# Mutating an antibody Fv against a GIY-YIG domain protein

An arginine on one helix of the target meets two heavy-chain loops at once, packing against one and hydrogen bonding to the backbone of both. The target is a GIY-YIG domain-containing protein from the Asgard group, and the binder is an antibody Fv. All structures and binding effects described here come from computational prediction, and none is a laboratory measurement.

Target sequence: MYFVYIIETEDGTYYTGMTNDLARRFQEHLSGNSKSAAYLKMHKPEYVVYMTECSTRADAMCLEQQLKKDYNLKMERIGPRRDIREVIDTELSYR

Starting Fv: VH: EVQLVQSGAEVKKPGASVKVSCKASGYTFTDYYMHWVRQAPGQGLEWIGYIFPYNGTTTYRRKFQGRVTMTADTSTSTVYMELSSLRSEDTAVYYCAREGDDSDAFEYWGQGTLVTVSS VL: DVQVTQSPSSLSASVGDRVTITCRSSQSPTNIFDYLSISWYLHKPGKAPQLLIYEDSRRASGVPDRFSGSGSGTDFTLTISSLQPEDFATYYCQQEQVGLWTFGQGTKVEIK

Residues are numbered sequentially along each chain, without an antibody numbering scheme. Each variant is made from and compared with the parent, the best design so far.

## Variant 1

Light-chain I32F + R59Q is predicted to bind better than the starting design. Ile32 in CDR-L1 rests against target Tyr71, whereas the new phenylalanine has no lasting contact. Position 59 has none before or after, and heavy-chain Asp31 loses a hydrogen bond to the backbone of target Ala58. These contacts do not explain the gain. Both mutations pass into the new parent.

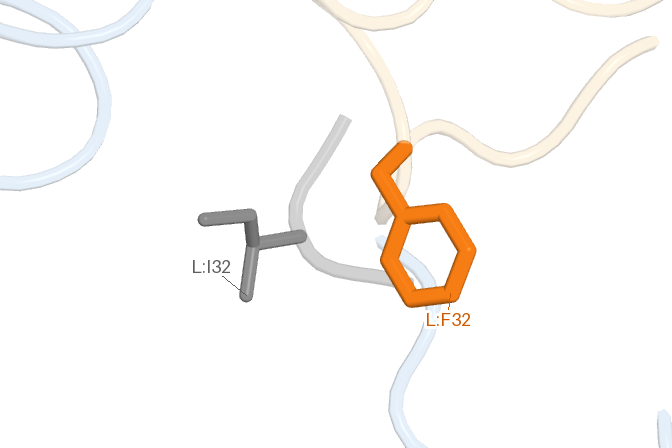
Light-chain I32F, with the old side chain gray and the new one orange; target residues, blue in other close-ups, are too distant to be drawn. Here and below, any dashes link polar atoms that lie close in one sampled model; only those that persist from model to model count as bonds in the text.

## Variant 2

Light-chain E55I + D56N is computed to be strongly unfavorable. In the parent, Glu55 in CDR-L2 hydrogen bonds to target Tyr15 and forms a salt bridge with Arg25, while light-chain Asp56 has no steady partner. The variant cannot be placed reliably. Isoleucine can make neither polar interaction, which is a plausible cause, although D56N may contribute.

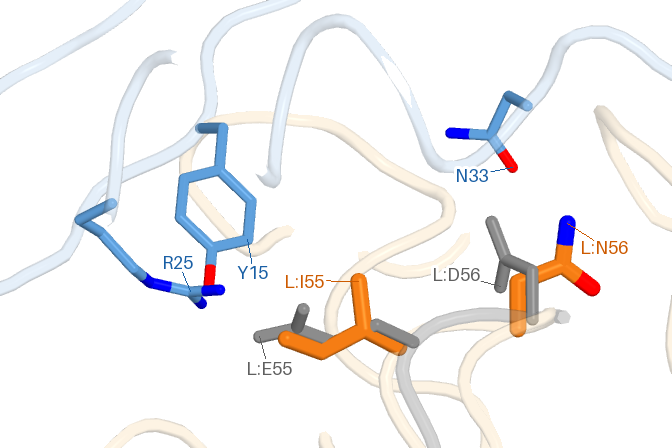
Light-chain E55I + D56N, with target Tyr15, Arg25 and Asn33.

## Variant 3

With heavy-chain T59D + light-chain D56A, the Fv is predicted to bind worse. The hydrogen bond from Thr59 in CDR-H2 to target Lys69 becomes a salt bridge, and light-chain position 56 still lacks a persistent contact. The cause is unclear, but a new charge pair evidently does not guarantee a better design.

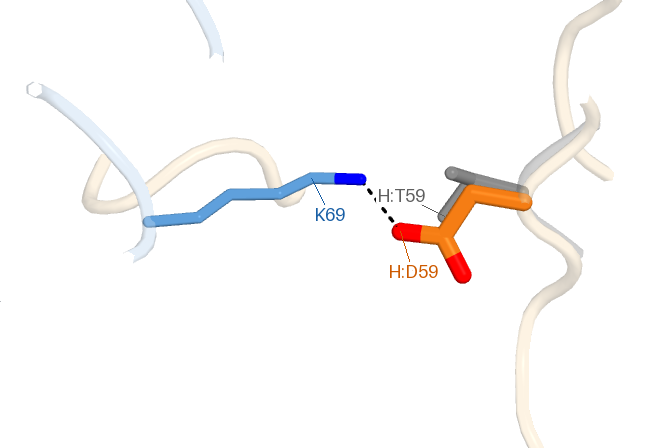
Heavy-chain T59D beside target Lys69.

## Variant 4

Heavy-chain Y33Q + light-chain F33E is computed to be unfavorable. Heavy-chain Tyr33 lies against target Met61 and Gln65 and hydrogen bonds to the Met61 backbone; glutamine keeps only the Met61 packing. Light-chain Phe33 pairs its backbone with target Tyr14 and packs against Tyr14 and Tyr71; glutamate merely grazes Lys68 and Lys74. The Fv shifts, exchanging several polar contacts, and either mutation could be responsible.

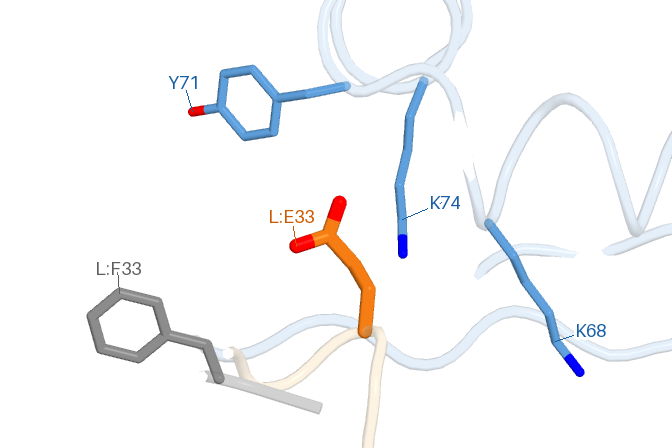
Light-chain F33E, with target Lys68, Tyr71 and Lys74.

## Variant 5

Light-chain F33E alone is also predicted to bind worse, so this mutation needs no help from heavy-chain Y33Q to do harm. Glutamate forms a salt bridge with target Lys74 but gives up the Tyr14 and Tyr71 contacts. The Fv again moves, and heavy-chain Tyr50 loses its hydrogen bond to target Lys69. The salt bridge apparently cannot repay the lost backbone pairing and packing.

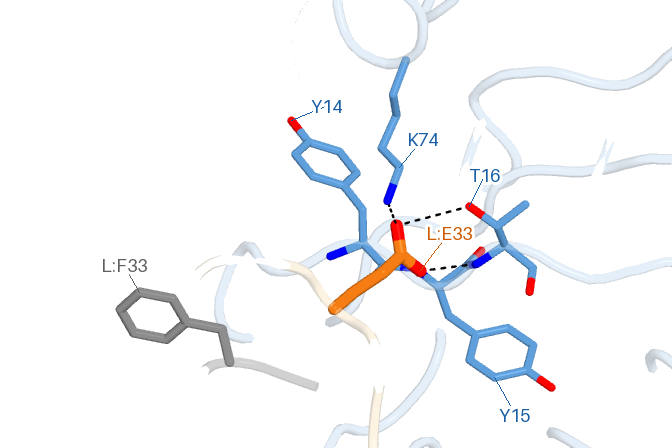
Light-chain F33E, with target Tyr14, Tyr15, Thr16 and Lys74.

## Variant 6

For heavy-chain Y32D + light-chain G99Y, predicted binding is far worse. Tyr32 in CDR-H1 packs against target Arg57, while Gly99 in CDR-L3 only brushes target Gln65 and Lys69. No dependable pose emerges for the variant. Removing the ring may cost packing, or a tyrosine may not fit where glycine sits.

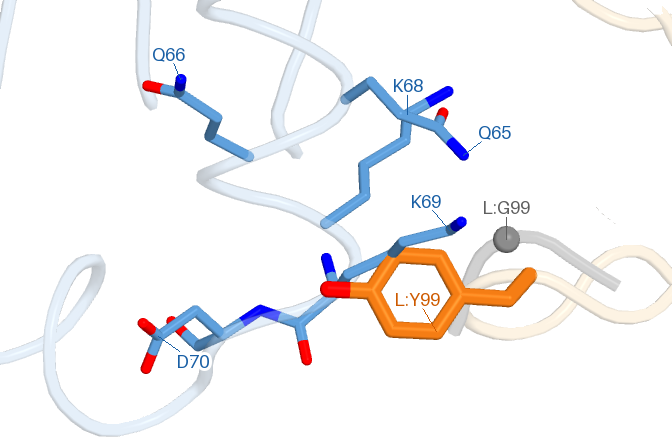
Light-chain G99Y, with target Gln65, Lys68 and Lys69.

## Variant 7

The light-chain pair F33Y + D34Q is computed to be highly unfavorable. Tyr33 only skims target Thr13 and Tyr14, without the backbone pairing and packing of phenylalanine. At light-chain position 34, the salt bridge to target Lys74 becomes a hydrogen bond. Two adjacent CDR-L1 contacts thus deteriorate together, and their shares cannot be separated.

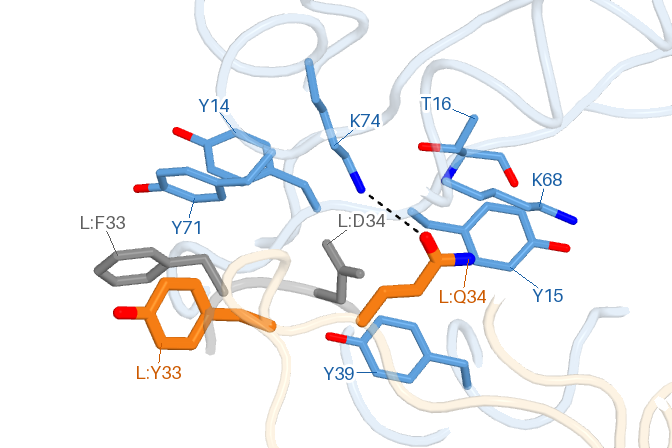
Light-chain F33Y + D34Q, with target residues including Tyr14, Tyr71 and Lys74.

## Variant 8

Light-chain V98R leaves predicted binding about the same. Val98 in CDR-L3 scarcely reaches target Lys68 and Lys69, whereas the longer arginine lies against Tyr71. That contact seems to bring little net benefit here, and the parent keeps valine.

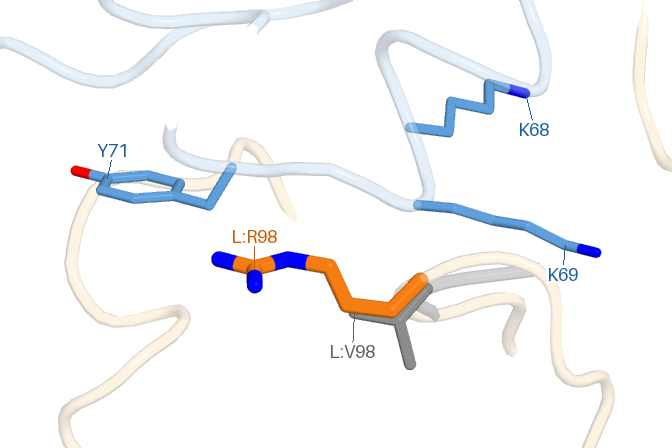
Light-chain V98R, with target Lys68, Lys69 and Tyr71.

## Variant 9

Heavy-chain Y33Q + light-chain Y35P is predicted to bind much worse. Glutamine again retains only the packing against target Met61. Tyr35 in CDR-L1 pairs its backbone with target Tyr14 and packs against Tyr15 and His43, whereas proline touches Tyr39 instead. Light-chain Phe33 also loses its backbone bond to Tyr14. Proline has no amide hydrogen and restricts the backbone, so it may distort this loop.

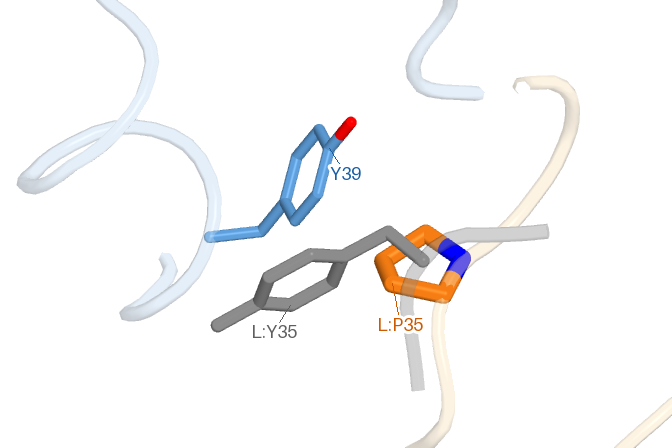
Light-chain Y35P beside target Tyr39.

## Variant 10

Heavy-chain Y33L is computed to be favorable. Leucine preserves this CDR-H1 position's packing against target Met61 and Gln65 while dropping the hydrogen bond to the Met61 backbone. That bond appears dispensable, and a compact nonpolar side chain may fit the methionine better than a ring does. Leu33 is carried forward.

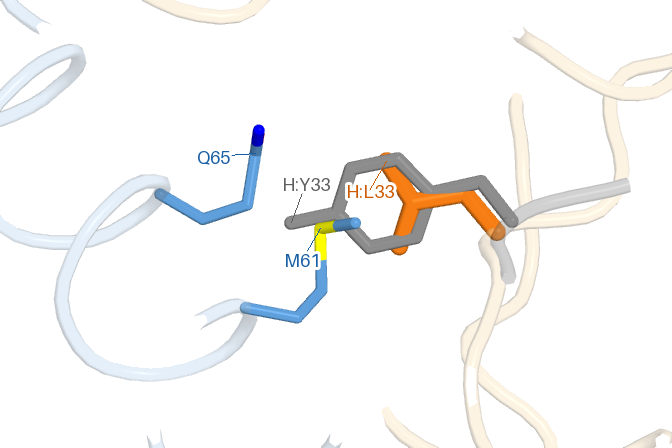
Heavy-chain Y33L, with target Met61 and Gln65.

## Variant 11

Heavy-chain D31N + L33F makes predicted binding far worse. In the parent, Asp31 contacts target Arg57 through packing and a backbone hydrogen bond, and heavy-chain Leu33 sits against target Met61 and Gln65. The variant has no trustworthy pose. Losing a negative charge near the arginine may matter, as may undoing the leucine fit, though bulk alone is a weak explanation because earlier parents accommodate tyrosine.

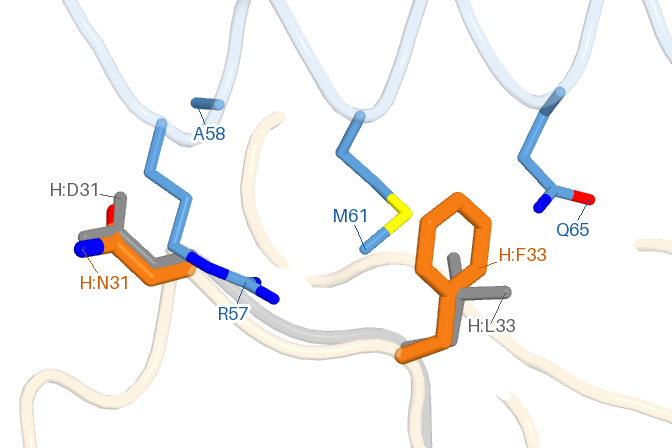
Heavy-chain D31N + L33F, with target Arg57, Ala58, Met61 and Gln65.

## Variant 12

The combination heavy-chain Y32L + light-chain R58N is computed to be very unfavorable. It removes the ring beside target Arg57 and the CDR-L2 arginine that packs against target Glu28 and hydrogen bonds to its backbone. The new contacts are too uncertain to describe. Both variants that replace heavy-chain Tyr32 fare badly, suggesting that its ring matters, but each carries a second mutation.

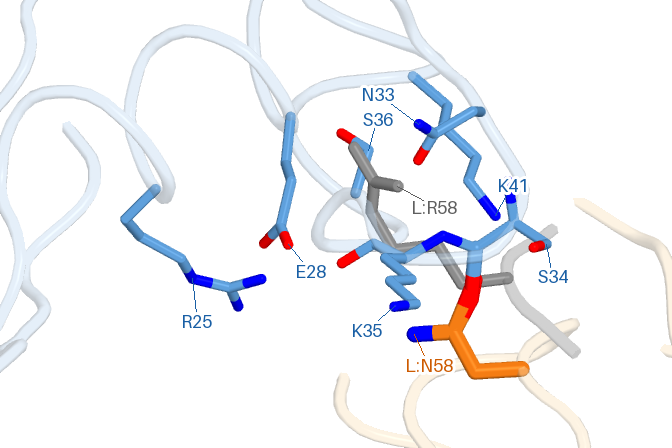
Light-chain R58N, with target residues including Arg25, Glu28 and Asn33.

## Variant 13

With light-chain F33D + V98R, the Fv is predicted to bind better. Asp33 keeps the backbone pairing and packing with target Tyr14 and adds packing and a hydrogen bond to Tyr71, which light-chain Arg98 also touches. Elsewhere, light-chain Glu96 gains a salt bridge with target Lys68, and light-chain Tyr35 reaches target Thr9.

Aspartate is one methylene shorter than glutamate, which may let it preserve the pairing that F33E loses. V98R alone is neutral in an earlier parent, so the gain may come from Asp33 or from the two together. Both join the parent.

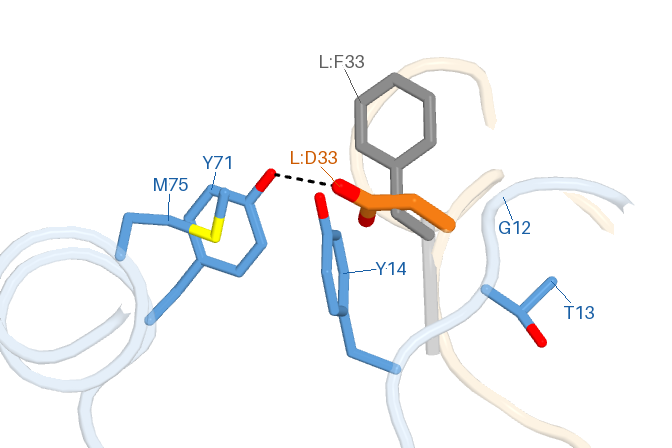
Light-chain F33D, with target residues including Thr13, Tyr14 and Tyr71.

## Variant 14

Heavy-chain Y54L is computed to be strongly unfavorable. Tyr54 in CDR-H2 covers target Ala58 and Cys62 and hydrogen bonds to Asp59; with leucine, no reliable complex is predicted. The same substitution that helps at heavy-chain position 33 probably removes a needed ring, hydroxyl or both here.

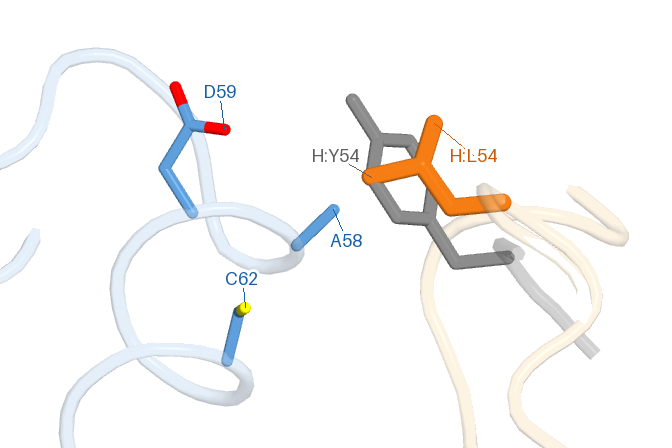
Heavy-chain Y54L, with target Ala58, Asp59 and Cys62.

## Variant 15

Light-chain Y35P on its own is predicted to bind far worse. Proline touches target Tyr15 and Tyr39 but loses Thr9, His43 and the backbone bond to Tyr14. The Fv shifts so that light-chain Asn31 pairs with Tyr14 instead, and heavy-chain Asp102 loses its polar contacts with target Thr19, Arg24 and Arg25. A change in one loop can thus disturb the other chain's contacts.

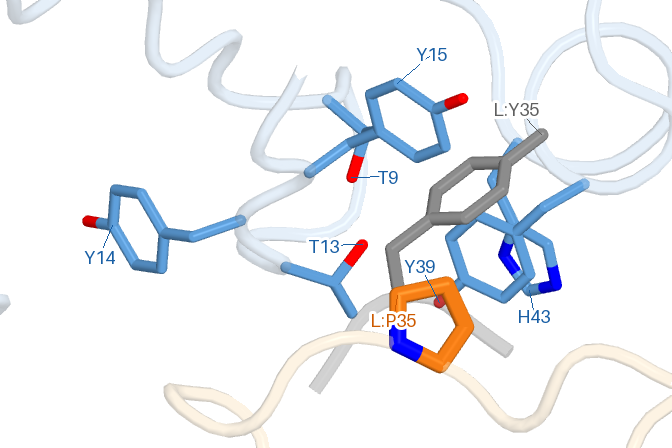
Light-chain Y35P, with target Thr9, Tyr14, Tyr15, Tyr39 and His43.

## The final design and what the target wants

Variant 13 is the best of the series and is predicted to bind far better than the start. It carries heavy-chain Y33L and light-chain I32F + F33D + R59Q + V98R.

Final Fv: VH: EVQLVQSGAEVKKPGASVKVSCKASGYTFTDYLMHWVRQAPGQGLEWIGYIFPYNGTTTYRRKFQGRVTMTADTSTSTVYMELSSLRSEDTAVYYCAREGDDSDAFEYWGQGTLVTVSS VL: DVQVTQSPSSLSASVGDRVTITCRSSQSPTNFDDYLSISWYLHKPGKAPQLLIYEDSRQASGVPDRFSGSGSGTDFTLTISSLQPEDFATYYCQQEQRGLWTFGQGTKVEIK

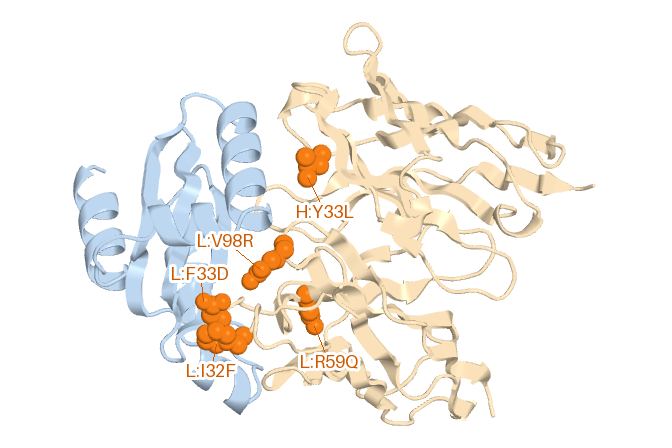
The whole final complex, with the target pale blue, the binder pale orange and side chains that differ from the start as orange spheres.

Along the target helix bearing Arg57, Met61 and Gln65, the predictions favor leucine at heavy-chain position 33 and tyrosine at 54, each supported by a single mutation. Paired mutations suggest keeping heavy-chain Asp31 and Tyr32 beside the arginine.

At the target strand bearing Tyr14, they favor a CDR-L1 that maintains its backbone pairing, with a short polar aspartate at light-chain position 33 and tyrosine at 35. Less directly, they support light-chain Asp34 and Glu55 opposite target Lys74 and Arg25, and light-chain Arg58 against target Glu28. Light-chain Phe32, Gln59 and Arg98 belong to favorable pairs but have no demonstrated benefit alone.

The predictions disfavor proline at light-chain position 35, glutamate at light-chain position 33 and leucine at heavy-chain position 54. More broadly, they favor preserving backbone pairing and close packing over trading them for a new salt bridge.